# Nanobody mutants against an HTH hxlR-type domain-containing protein

Target, an HTH hxlR-type domain-containing protein: MEFRSSCPIAQSLDVIGDRWTLLIMRDALLFQRRTFAEFAGSPEHIPTNLLADRLKKLVKLGLLEKIPYQDKPLRYEYIPTDAGQKIKPLLRALRDYGQQLG

Starting nanobody (VHH), numbered sequentially along the chain: QLQLQESGPGLVKPSETLSLTCTVSGGPVISKYAFPGWIRQPPGKGLEWIGDIFANGSTFYNPSLENRVTISVDTSKNQFSLKLSSVTAADTAVYYCARKDYDDEEEKNVVVRGQGTLVTVSS

Predicted starting complex, target first:
């Protein structure tokens, strides 16, 4: 991972600072969304090409784990890892801030 | 093996409601893995997304059409439908139903589309 600076806030933004990554984590952590179609149906309506890219990124970063879900046909679920669970306090802070905007 | 087929009137009068049905065979119309939707292609123009419906009941419509569009699912018939109200000549297009999926192994979006049906809005 290449970072713009050594500032931890800047490094966090380099990883999760786009419009979609934290919403995917919100859905996985708070609403137990697990499949591509479930993420695609979220209220913000992430474009499906960006969703695919962001899920791949989250798996590569170790925040989600792509796990086979036995069905016909074979399907996968995206499960938060222990590292991914550590995003919850950040989501709470964003919610609290967002509530002040309204 | 998954196949989609559009059905409905090819001619609709102005101000009336365009109504199409898509019949899905070879797989479920909707699930937590796959979701159906509609697109159209007006004469001489590119494809225009109309909307999608998801297993949780959510619908998302093209903002330019959302006041006039309803998409619904009938799981007992394995069908989904499009209703577009208050049509004008601008709504003349080839209408396609589609069922969208994601291939987790290939990490690719997969779309299976019907062959399309021309709907003409004319007196």
């Amino acid at each position: 991972m290449e970072f713009r600076s050594s500032c931890p806030i800047a490094q966090s933004l380099d990883v999760i600072g786009d419009r979609w990554t934290l919403l995917i984590m919100r859905d996985a952590l708070l609403f137990q969304r697990r499949t591509f179609a479930e993420f695609a149906g979220s209220p913000e309506h992430i474009p499906t090409n960006l969703l695919a890219d962001r899920l791949k990124k989250l798996v590569k970063l170790g925040l989600l784990e792509k796990i086979p879900y036995q069905d016909k046909p074979l399907r996968y679920e995206y499960i938060p890892t222990d590292a991914g669970q550590k995003i919850k306090p950040l989501l709470r802070a964003l919610r609290d801030y967002g509530q002040q905007l309204g | 093996q998954l196949q989609l087929q559009e059905s409905g009137p090819g001619l609709v009068k102005p101000s009336e409601t365009l109504s199409l049905t898509c019949t899905v065979s070879g797989g479920p119309v909707i699930s937590k893995y796959a979701f159906p939707g509609w697109i159209r292609q007006p004469p001489g123009k590119g494809l225009e997304w109309i909307g999608d419906i998801f297993a949780n009941g959510s619908t998302f419509y093209n903002p330019s059409l959302e006041n006039r569009v309803t998409i619904s699912v009938d799981t007992s018939k394995n069908q989904f439908s499009l209703k577009l109200s208050s049509v004008t000549a601008a709504d003349t297009a080839v209408y396609y139903c589609a069922r969208k999926d994601y291939d987790d192994e290939e990490e690719k979006n997969v779309v299976v589309r019907g062959q399309g049906t021309l709907v003409t809005v004319s007196s």

All structures and effects described here were computed, and none was confirmed by experiment.

## K32->L

With K32->L in CDR1, computed binding went down relative to the starting design, the initial incumbent. The lysine had formed a salt bridge with target E77 and lain against target T35, E38 and Y69. The mutant could not be placed reliably, but leucine has no charge to offer these acidic neighbours.

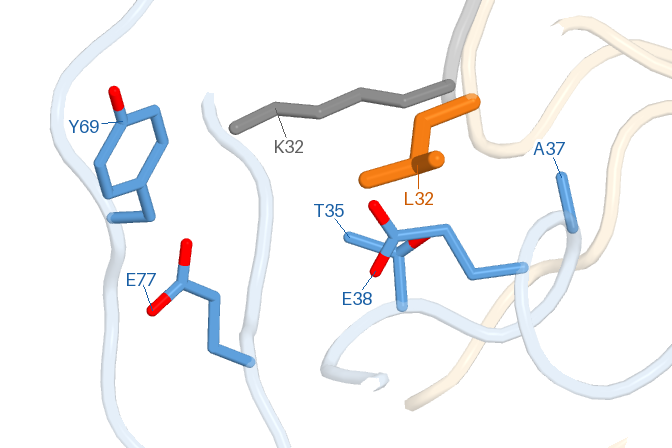
K32->L, overlaid on the earlier pose, with the old side chain gray, the new one orange, and target T35, E38, Y69 and E77 blue. In every panel, a dashed line is a polar contact in that particular model; some don't hold up in repeat predictions, and the text doesn't count them.

## F54->L and F60->M

The CDR2 mutant F54->L with F60->M was predicted to bind worse. F54 had covered target A40 and G41, and F60 target G41, S42, P43 and H45. No dependable pose emerged. Flat rings may suit this stretch better than aliphatic chains, although neither mutation was tested alone.

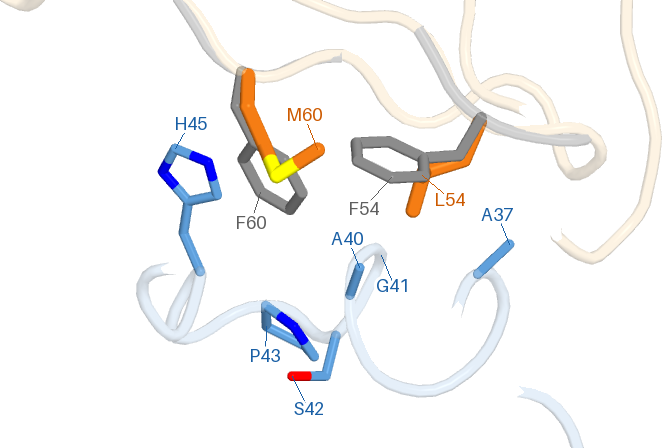
F54->L and F60->M, overlaid on the earlier pose, near target A40, G41, P43 and H45.

## Y102->M

Y102->M in CDR3 lowered computed binding. The tyrosine had rested on target F36 and A52. Methionine is also hydrophobic, so the ring's shape may have mattered, though the mutant's own contacts were uncertain.

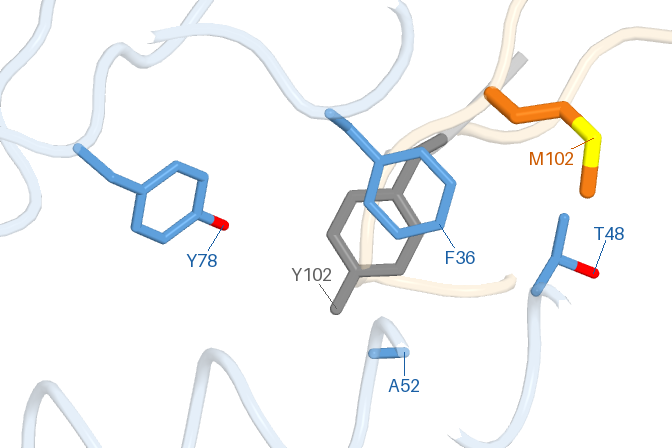
Y102->M beside target F36, T48, A52 and Y78.

## E107->G

E107->G in CDR3 was predicted to bind worse than the incumbent. The glutamate had made salt bridges to target K56 and K66. The mutant's placement was unclear, but glycine removes that charge pairing and may also have loosened the loop.

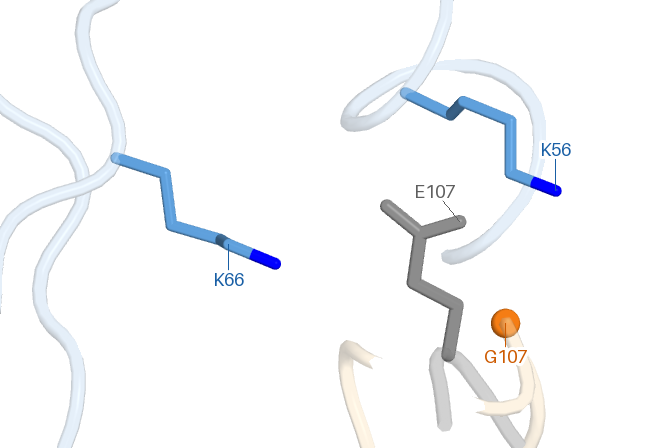
E107->G beside target K56 and K66.

## F54->I and Y102->I

When F54->I was paired with Y102->I, computed binding fell. Branched chains replaced the rings that had met target A40 and G41 (F54) and target F36 and A52 (Y102). They perhaps covered these surfaces less well, but there was no reliable pose, and the two effects could not be separated.

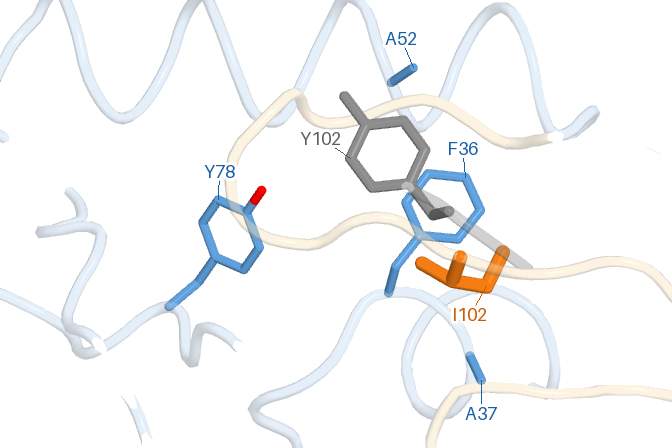
Y102->I, overlaid on the earlier pose, near target F36 and A52.

## K32->R

K32->R raised computed binding, and this mutant became the incumbent. Arginine kept the backbone hydrogen bond to target T35 and the salt bridge to target E77, while adding a salt bridge to target E38 and a hydrogen bond to target Y69. Binder Y33 lost its contact with that tyrosine. The broad guanidinium group probably helped by reaching both acids at once, which lysine had not done and leucine could not.

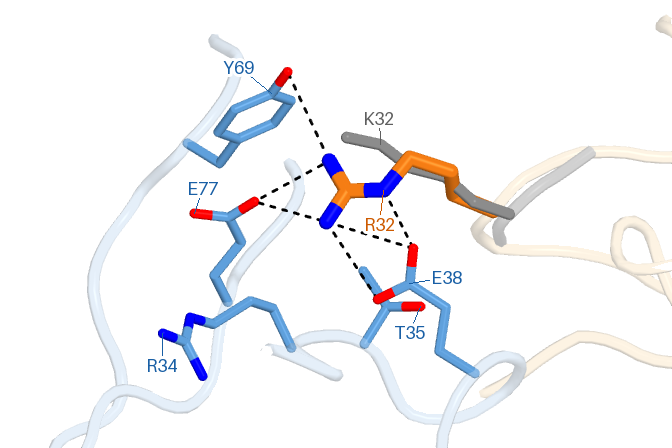
K32->R among target T35, E38, Y69 and E77.

## Y33->T and D104->G

The mutant carrying Y33->T and D104->G was predicted to bind far worse. Y33 had leaned on target T35 and R75. D104 had touched target Y76 and hydrogen-bonded to target Y78 and, through backbone, to target K66. Shortening both side chains plausibly weakened CDR1 and CDR3 together, though the new arrangement was unresolved.

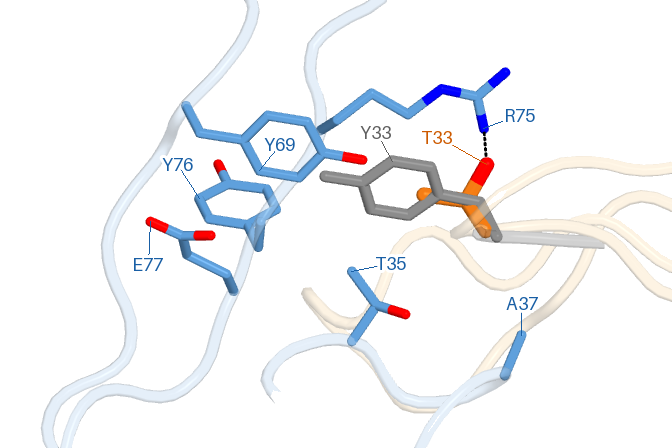
Y33->T near target T35, Y69, R75 and Y76.

## E107->G in the R32 background

E107->G, now made alongside R32, sent computed binding sharply down. The glutamate had still been paired with target K56 and K66, and without it the nanobody again had no clear placement. The gain in CDR1 evidently did not make this acid dispensable.

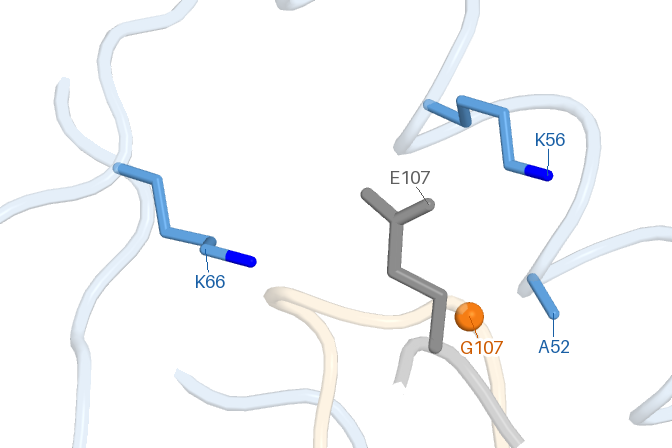
E107->G, overlaid on the earlier pose, near target A52, K56 and K66.

## R32->N and E107->S

Combining R32->N with E107->S caused a large drop in computed binding. Neither neutral replacement could supply the former salt bridges, from R32 to target E38 and E77 and from E107 to target K56 and K66. The pose was uncertain, but polarity alone seemed a poor substitute for complementary charge.

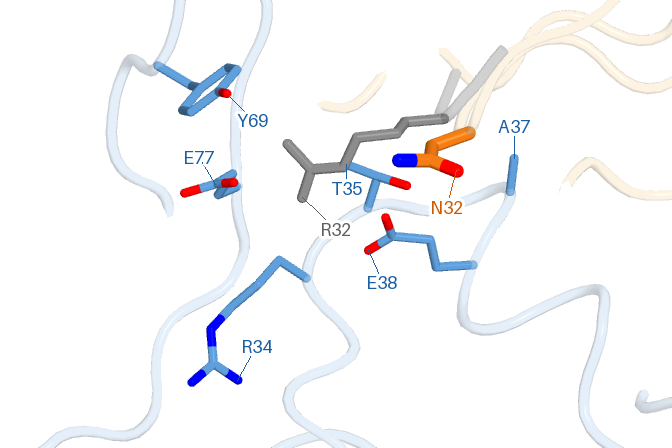
R32->N, overlaid on the earlier pose, near target T35, E38 and E77.

## Y33->N and F54->R

With Y33->N and F54->R, the nanobody was predicted to bind much worse. Y33 had lain against target T35 and R75, and F54 against target A40 and G41. No trustworthy geometry resulted. Asparagine offers less packing surface, and arginine may have been ill suited to a small, uncharged patch.

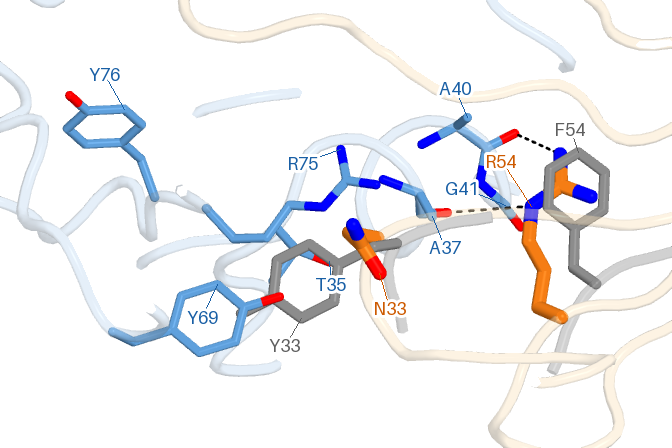
Y33->N and F54->R near target T35, A40, G41 and R75.

## S31->D and S58->N

After S31->D and S58->N, computed binding went up, and both were carried into the new incumbent. S58 had only grazed target G41, whereas the longer asparagine hydrogen-bonded to its backbone, as binder N56 now did too. S31 had brushed target A37, and D31 made no persistent contact. Binder F35 lost its contact with target A40. The new backbone bonds offer a plausible explanation, but neither mutation was isolated.

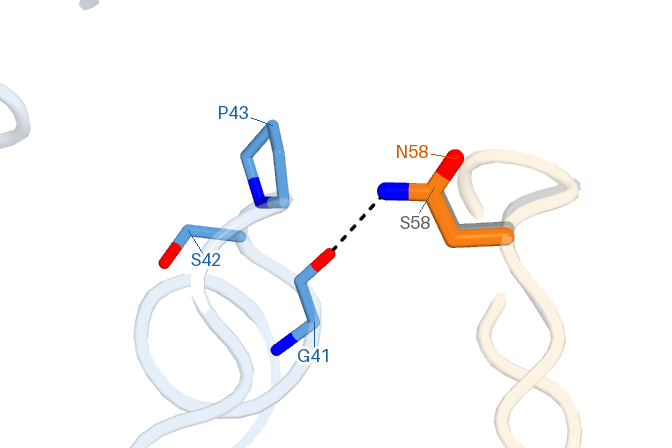
S58->N beside target G41, S42 and P43.

## Y102->R and E105->F

Y102->R together with E105->F reduced computed binding greatly. R102 still touched target F36 but no longer target A52. E105 had contacted target L74 and hydrogen-bonded to target Y76, whereas F105 lay among target A52, L55, K56, V59, K66 and Y78. Binder D104 lost its hydrogen bonds, although D103 and D104 gained salt bridges to target R75 and K66, respectively. The new contacts apparently did not compensate for rearranging CDR3 on the target.

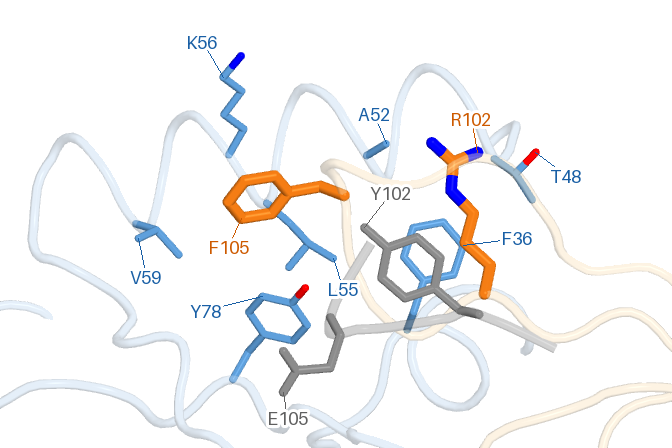
Y102->R and E105->F, with the old binder overlaid on the new pose, near target F36, A52, L55 and Y78.

## D101->K and E105->I

The D101->K and E105->I mutant was predicted to bind far worse. D101 had formed a salt bridge with target R75, while lysine, which shares the arginine's charge, found no stable partner. I105 only skimmed target L74 and Y76 and lacked the glutamate's hydrogen bond. Either loss could have contributed, and an added contact between binder D104 and target K66 did not offset them.

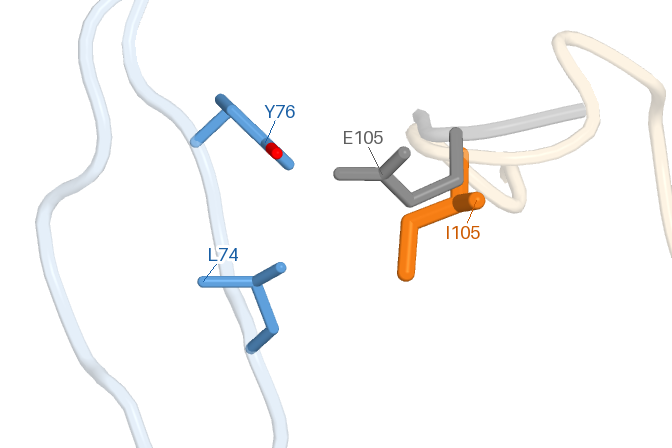
E105->I beside target L74 and Y76.

## Y102->P and E105->W

On introducing Y102->P and E105->W, computed binding fell steeply. The incumbent had placed Y102 on target F36 and A52 and E105 on target L74 and Y76, but the mutant could not be positioned with confidence. Proline may have distorted CDR3, and the bulky tryptophan may not have fitted the glutamate's site.

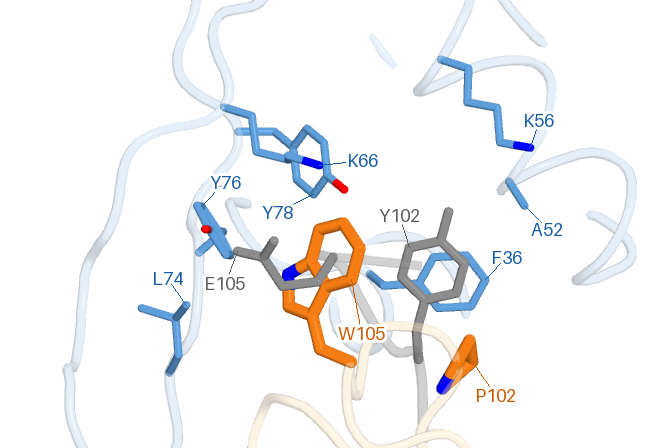
Y102->P and E105->W, overlaid on the earlier pose, near target F36, A52, L74 and Y76.

## F35->I and F54->Q

F35->I with F54->Q gave much worse predicted binding. I35 preserved the contact with target A37, while Q54 kept target G41 but lost target A40. Nearby, binder W49 parted from target H45, F60 from target P43, and N56 lost its hydrogen bond to target G41. Although binder E107 regained a salt bridge to target K56, the surface around CDR2 appeared to sit less snugly.

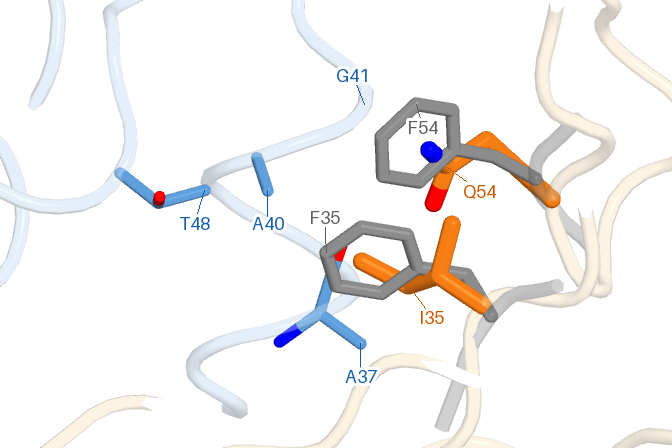
F35->I and F54->Q near target A37, A40, G41 and T48.

## N56->T and N109->L

The mutant with N56->T and N109->L was predicted to bind better and became the incumbent. T56 retained the hydrogen bond to the backbone of target G41 and added packing against target R33, E38 and G41. L109 settled on target T48, which asparagine had scarcely reached. Binder Y33 also gained a hydrogen bond to the backbone of target Y76, D104 packed against target K66, and E107 switched its salt bridge from target K66 to K56. Extra nonpolar surface probably improved the fit, though each mutation's share is unknown.

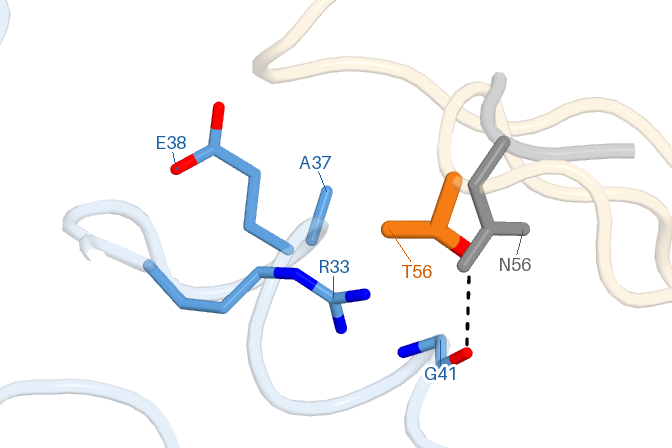
N56->T beside target R33, A37, E38 and G41.

## Y33->F

Y33->F left computed binding about the same, so the incumbent was retained. Phenylalanine lost the hydrogen bond to the backbone of target Y76, but stayed against target T35 and R75 and added contact with target Y69. The ring therefore seemed more important than the hydroxyl.

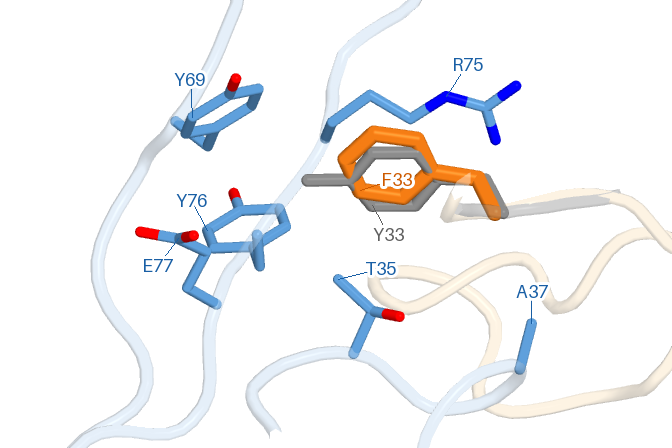
Y33->F among target T35, Y69, R75 and Y76.

## The resulting design and the target's preferences

The best design carried S31->D, K32->R, N56->T, S58->N and N109->L. It was predicted to bind far better than the start, with moderate confidence in its modelled interface.

Final sequence: QLQLQESGPGLVKPSETLSLTCTVSGGPVIDRYAFPGWIRQPPGKGLEWIGDIFATGNTFYNPSLENRVTISVDTSKNQFSLKLSSVTAADTAVYYCARKDYDDEEEKLVVVRGQGTLVTVSS

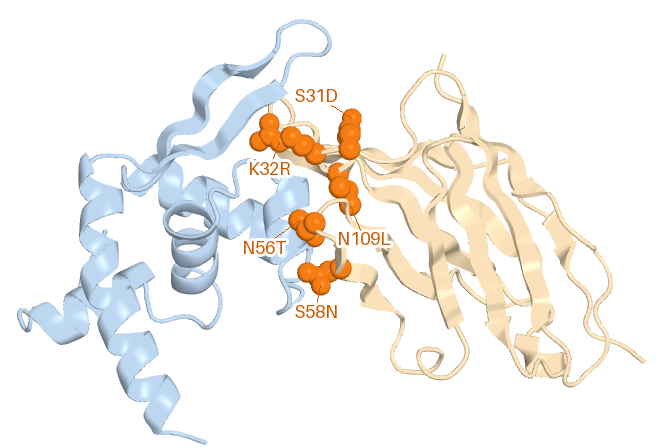
The final complex, with the target pale blue, the binder pale orange and side chains that differ from the start as orange spheres.

The predictions favored complementary charge: arginine at binder position 32 for target E38 and E77, aspartate at 101 for target R75, and glutamate at 107 near target K56 and K66. Binder D104 and E105 supplied hydrogen bonds to target Y78 and Y76.

They also favored aromatic rings at binder position 33 against target T35 and R75, at 102 against target F36 and A52, and at 35, 54 and 60 along the target stretch from F36 to H45. Compact polar residues at 56 and 58 suited the backbone of target G41, and leucine at 109 suited target T48. Only positions 32, 33, 102 and 107 were varied singly, so the other preferences are less certain.

On these predictions, the changes to avoid were neutralizing or reversing the paired charges, replacing interface rings with nonaromatic side chains, and exchanging the hydrogen-bonding acids of CDR3 for glycine or bulky hydrophobic residues.